Designing a minibinder against a HigA antitoxin

A lone tyrosine, following two glutamates in a helix, was the only aromatic residue at the site explored here. It belonged to the target, a HigA family addiction module antitoxin from Desulfovibrionaceae, whose sequence below may cover just one domain of the protein.

Target sequence: MCAAIHPGEILREEYMAPLGLSANAFAIALGIPATRIHEILHEKRGVSTDTAMRLARYFGTDMEMWINLQAQYEACLLKRGRSSCGSSRIGLYRLPFSSYGKV

Starting design, an 80-residue minibinder: MTAAEALAVVEREERRARRLARRDPRRARYRDAEWYAEPDLPGGLIRVRIVYEGGTLPLEPQSVKGMPPRAFAVVLRNQL

A model of the two together, with the target as the first chain:
Amino acid sequence: MCAAIHPGEILREEYMAPLGLSANAFAIALGIPATRIHEILHEKRGVSTDTAMRLARYFGTDMEMWINLQAQYEACLLKRGRSSCGSSRIGLYRLPFSSYGKV
Amino acid sequence: MTAAEALAVVEREERRARRLARRDPRRARYRDAEWYAEPDLPGGLIRVRIVYEGGTLPLEPQSVKGMPPRAFAVVLRNQL
């Protein structure tokens, strides 16, 4: 069962809080409206590709990290919402198995 | 974070998943699962595979550049 953790929680708790960044100051630093940042931090807005790029540049991450957090969150909501009619889009994997080391 | 730190997160998440599996039938596959991690792939990626009775769950290869440990833990948990 996936955890359904929104990217805004990660941004808030693991990136901004340790640095003491306020939402308003951070929005100015990214060059985007403060309302966009506030909505992401309150988990009312997802991380778009544009926002992912700005976060990656600011924090020194890869852009894919933010894109994947958002995509994984959305996929998890679909799996947990389950209702209806056949969820063919969620997740099957098909990578080859090969030489992995034990952790 | 470093590859060593990422491996430590993977080990912690393996133990967490086993602990939760003892109490939740929906997670039963993780009770005796073995997690495998391949750090330092091309592009700075780390790949994690979870091998359990009846199958293998390959997680998405992931860059940990600029990622604090809890962020990586969430990336792993969102895929379980």

All structures and effects on binding were estimated by computer, and none was measured. Each trial made one or more substitutions in the running best, the most favored binder up to that point, and was compared with it.

Trial 1. The first substitutions were E34->R/Y36->T/R70->K/L80->H, two in the binder's first strand, one in its second helix and one at its C-terminus. The starting design had no reliable placement on the target, so the old residues had no contacts to assign. The predicted effect was positive, and this variant became the running best. K70 lay against target E14, H80 grazed target M1 and C2, and R34 and T36 found no lasting partner. A lysine plausibly suited this glutamate-rich target helix, but the arginine had been positive too, and no single substitution could be credited.

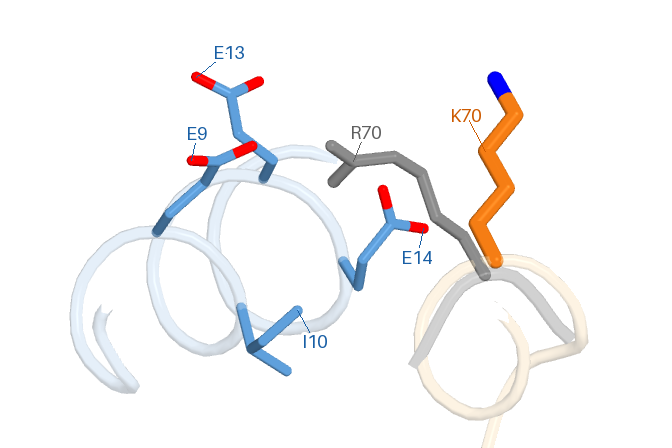
R70->K beside target E9, I10, E13 and E14, with the old side chain in gray, the new one in orange and the target's residues in blue. Here and below, any dashes link polar atoms that lie close in one sampled model; the text counts only contacts that most of the models share.

Trial 2. V74->I lengthened a side chain in the binder's second helix that rested on target I5 and I10. Predicted binding was essentially unchanged, and the running best kept its valine. I74 met the same target isoleucines, suggesting that this hydrophobic patch had room for another carbon but offered little in return.

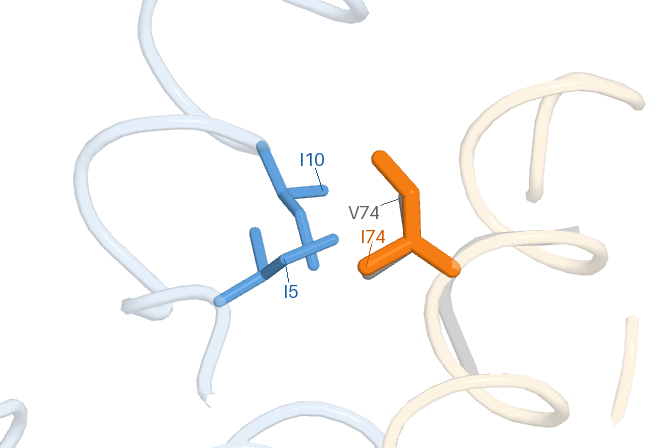
V74->I with target I5 and I10.

Trial 3. G66->L put a side chain on a binder loop glycine whose backbone hydrogen-bonded to target Y15. It was predicted to weaken binding greatly and was discarded. The binder could no longer be placed with confidence. Glycine fits tight spaces and adopts backbone angles that other residues find costly, so leucine may have crowded the interface or distorted the loop that reached the tyrosine.

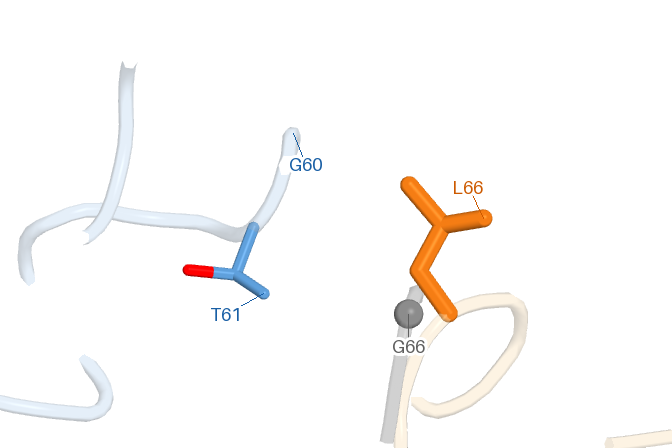
G66->L with target G60 and T61.

Trial 4. V75->L altered a residue of the binder's second helix that sat against target L69. The predicted effect was strongly positive, giving a new running best. L75 touched target N68 as well as L69, and the binder shifted its seat. Binder K65 came against target G60 and T61, and binder K70 formed a salt bridge with target E9. In exchange, binder V74 left target I10, and binder R27 and R77 lost hydrogen bonds to the backbone of target M1 and A3, respectively. Leucine reaches farther than valine and is more at home in a helix, which probably allowed a better overall fit.

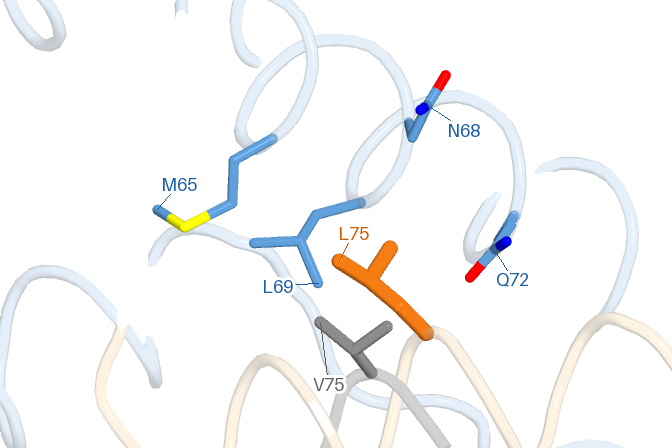
V75->L with target M65, N68, L69 and Q72.

Trial 5. R26->K exchanged one positive residue for another at a binder loop position with no persistent target contact. The predicted effect was neutral, so R26 stayed. The lysine found no partner either, which likely explained the indifference.

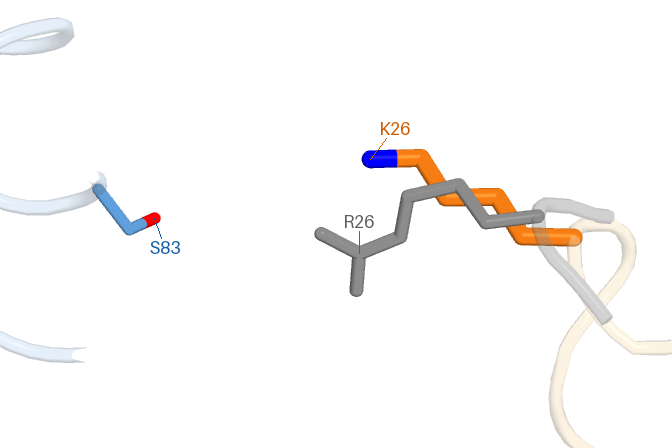
R26->K with target S83.

Trial 6. P68->A/Q79->S changed two binder loop residues: the proline lay against target E14 and Y15, while the glutamine only brushed target Q72. The pair was predicted to strengthen binding and was carried into the running best. A68 kept the proline's neighbors and added a backbone hydrogen bond to target Y15, while S79 remained at the fringe of target Q72. Binder A71 traded target I10 for M65, and binder K65 lost touch with target G60. Alanine has the backbone NH that proline lacks and allows more flexibility, either of which could have enabled the new bond, although the two substitutions were not tested separately.

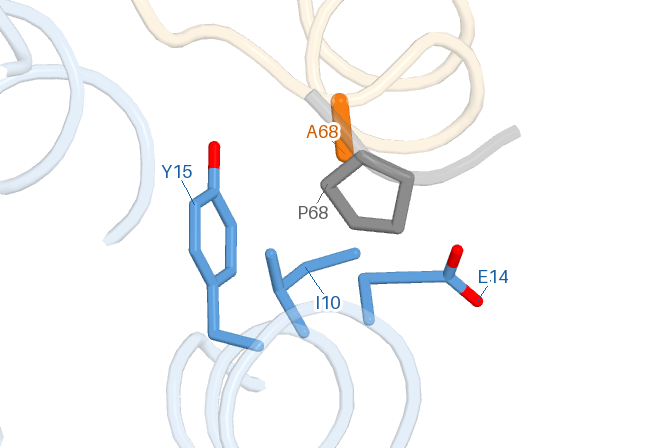
P68->A with target I10, E14 and Y15.

Trial 7. R27->Q/K65->D/L75->Y/N78->D spanned the binder's interface. In the loops, R27 lay on target M1 and again hydrogen-bonded to its backbone, while K65 touched target T61 and formed a salt bridge with target D62. In the second helix, L75 met target N68 and L69 and made a backbone hydrogen bond to target Q72, while N78 touched target A3 and Q72 and bonded to the A3 backbone. The predicted effect was strongly negative, and the running best stood. No dependable bound arrangement remained. An aspartate facing target D62 could have turned attraction into repulsion, but any of the substitutions might have contributed.

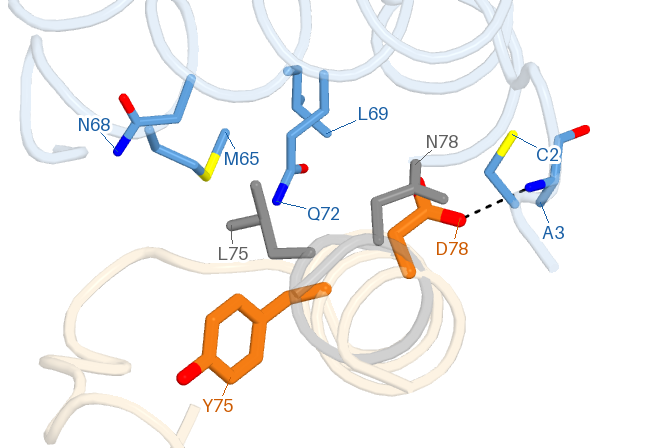
N78->D and L75->Y with target C2, A3, M65, N68, L69 and Q72.

Trial 8. E60->D/R77->T shortened a binder loop glutamate that had no regular partner and replaced a second-helix arginine that skimmed target A3. Together they were predicted to weaken binding sharply, and neither was kept. The binder's position became uncertain, a result that such sparse contacts did not explain. One possibility was that threonine, which branches close to the backbone, unsettled the helix.

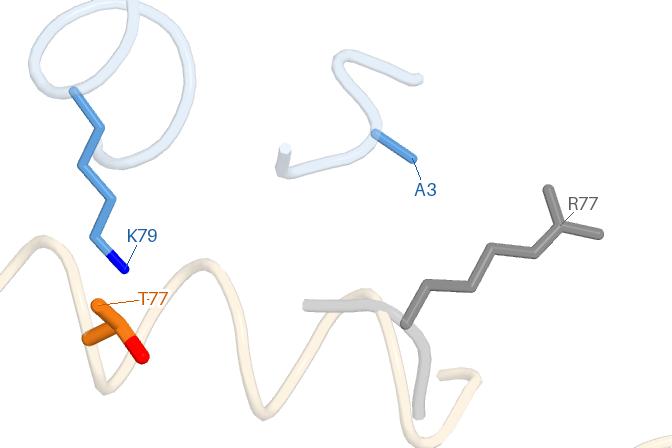
R77->T with target A3 and K79, the variant overlaid on the earlier design's pose.

Trial 9. R27->Y/K65->L/M67->I/N78->G replaced the binder residues touching target M1 (R27), T61 and D62 (K65), M65 (M67), and A3 and Q72 (N78). The predicted effect was large and negative, leaving the running best in place. This variant had no convincing placement. Leucine could not form the salt bridge at binder position 65, and glycine removed the side chain at 78 while perhaps fraying the helix end, though the damage could not be divided among the substitutions.

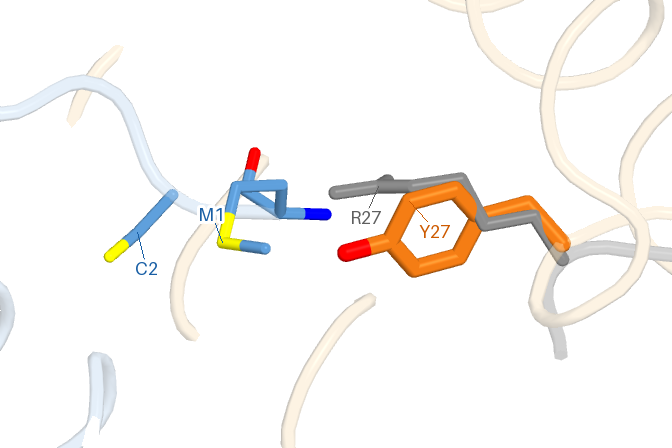
R27->Y with target M1 and C2, the variant overlaid on the earlier design's pose.

Trial 10. Q62->L put a hydrophobic side chain on a binder loop residue that made no consistent contact with the target. Predicted binding hardly moved, and the glutamine was retained. The leucine also stayed clear of the target, so it presumably had nothing there to bury itself against.

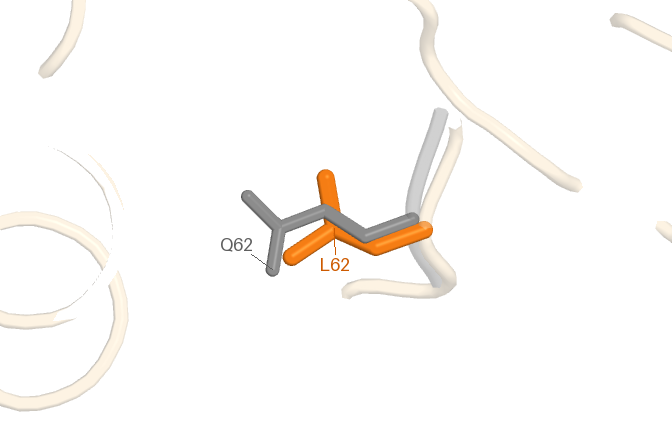
Q62->L, with no target residue near enough to be drawn.

Trial 11. K65->G/A68->R/L75->E/N78->F changed the binder's lysine paired with target D62, its alanine on target E14 and Y15, its leucine on target N68 and L69, and its asparagine bonded to target A3. This set was predicted to weaken binding severely and was dropped. No trustworthy complex emerged. A charge in place of the well-packed leucine was one likely cost, alongside the loss of the side chains that had supplied a salt bridge and a hydrogen bond.

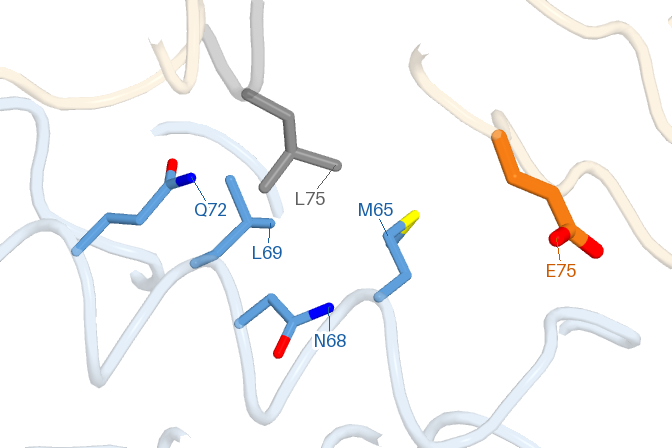
L75->E with target M65, N68, L69 and Q72, the variant overlaid on the earlier design's pose.

Trial 12. R77->Q removed the charge from the binder helix residue that lightly touched target A3. The predicted effect was negligible, and the running best kept R77. Glutamine made the same glancing contact. The arginine therefore seemed dispensable, which pointed to the incoming threonine, E60->D or their combination as the trouble in trial 8.

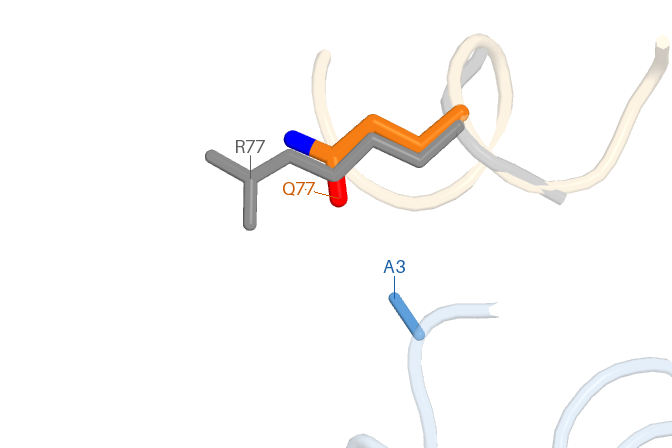
R77->Q with target A3.

Trial 13. V64->L/H80->Y enlarged two binder loop residues, neither of which had a stable target contact in the running best. Binding was predicted to stay about the same, so the pair was not adopted. Neither new side chain engaged the target. Elsewhere, binder S63 and K65 settled against target D62 and G60, respectively, while binder A71 left target M65, small adjustments that may have offset one another.

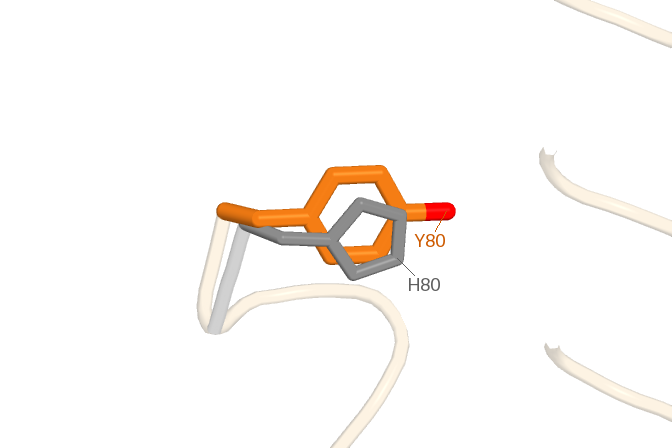
H80->Y, with no target residue near enough to be drawn.

Trial 14. K70->M/V74->D changed successive turns of the binder's second helix. K70 formed salt bridges with target E9 and E13 and lay along target I10 and E14, while V74 nestled against target I5 and L69. The predicted effect was heavily negative, and the variant was set aside. It had no well-defined position on the target. Burying an aspartate among hydrophobic side chains is costly and was a plausible cause, but the lysine's charge had disappeared in the same step.

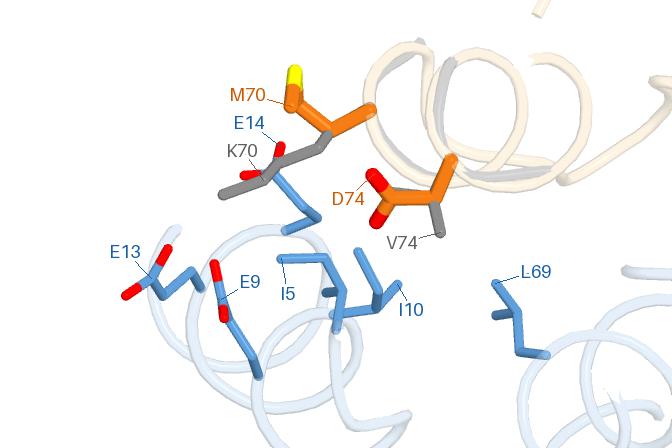
K70->M and V74->D with target I5, E9, I10, E13, E14 and L69, the variant overlaid on the earlier design's pose.

Trial 15. R26->L/R27->F/E60->K/R77->E replaced four charged binder residues. R26 grazed target M1, R27 lay on it and bonded to its backbone, E60 had no lasting contact, and R77 brushed target A3. The combination was predicted to weaken binding greatly, and the running best held. The binder still docked, but in a shifted position. L26, F27 and K60 had no steady partners, E77 pressed against target A3, and binder L75 lost its backbone hydrogen bond to target Q72. Releasing the target's N-terminus may have mattered, as may the two charge reversals.

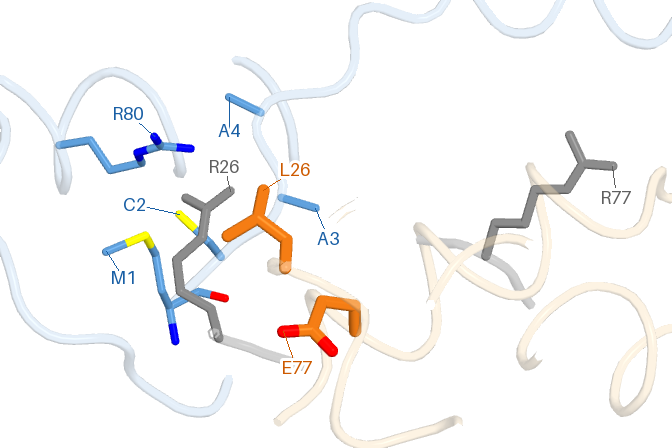
R77->E and R26->L with target M1, C2, A3, A4 and R80, the old binder overlaid on the new pose.

Trial 16. R26->M/K70->H replaced the binder arginine at the edge of target M1 and the binder lysine paired with target E9 and E13. The predicted effect was neutral, and neither substitution was carried forward. M26 had no persistent contact, H70 stayed against target I10 and E14 without the salt bridges, and binder A71 lost target M65. Those salt bridges thus appeared optional, making V74->D the stronger suspect in trial 14.

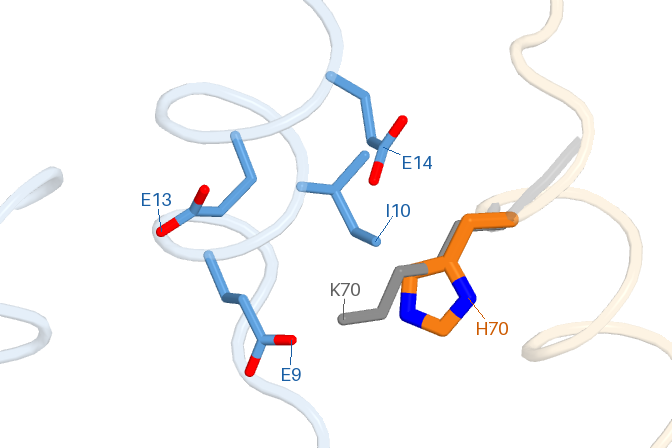
K70->H with target E9, I10, E13 and E14.

Trial 17. K70->R/L75->W restored the binder's original arginine opposite the target glutamates and enlarged the residue resting on target N68 and L69. No appreciable change in binding was predicted, so the running best remained. R70 formed salt bridges with target E9, E13 and E14, and binder S63 came against target D62. W75 kept the backbone hydrogen bond to target Q72 but leaned on that residue instead of N68 and L69. Both substitutions may have been tolerated, or a gain from one may have masked a loss from the other.

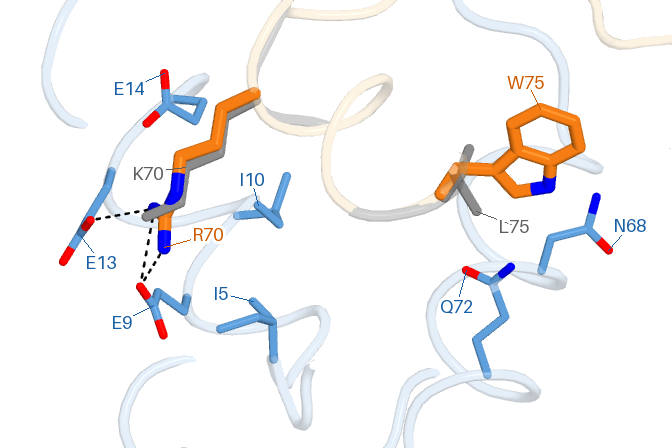
K70->R and L75->W with target I5, E9, I10, E13, E14, N68 and Q72.

The overall best was the design from trial 6, carrying E34->R/Y36->T/P68->A/R70->K/V75->L/Q79->S/L80->H. It was predicted to bind far better than the start, with a confidently modelled interface.

Final sequence: MTAAEALAVVEREERRARRLARRDPRRARYRDARWTAEPDLPGGLIRVRIVYEGGTLPLEPQSVKGMAPKAFAVLLRNSH

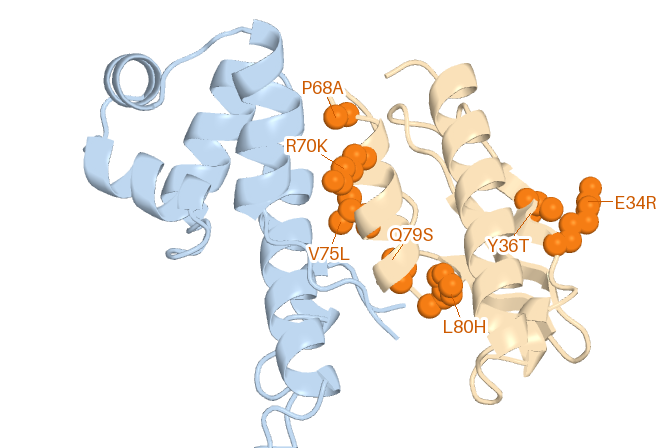
The whole final complex, with the target in pale blue, the binder in pale orange and the side chains that differ from the start as orange spheres.

The predictions favored a binder that met this target with a loop and the helix following it. In the loop, they favored small residues, G66 and A68, whose backbones hydrogen-bonded to target Y15. Beside them, polar S63 and positive K65 engaged target D62, while binder M67 and A71 covered target M65. Along the helix, they favored hydrophobic side chains: valine or isoleucine at 74 against target I5, and leucine over valine at 75 against target N68 and L69, the only gain traced to a single substitution. Binder position 70 faced the target's glutamates and accepted lysine, arginine or histidine in the combinations tried. Binder R27 and N78 held the target's N-terminal backbone through hydrogen bonds, although neither they nor K65 were ever changed alone.

The predictions disfavored a bulky leucine at binder position 66, along with combinations that placed an acid at 74 or 75 or replaced R27, K65 or N78. Changing binder E60 and R77 together also fared poorly both times, for unclear reasons, while substitutions tried at the noncontacting positions 62 and 64 brought no predicted benefit.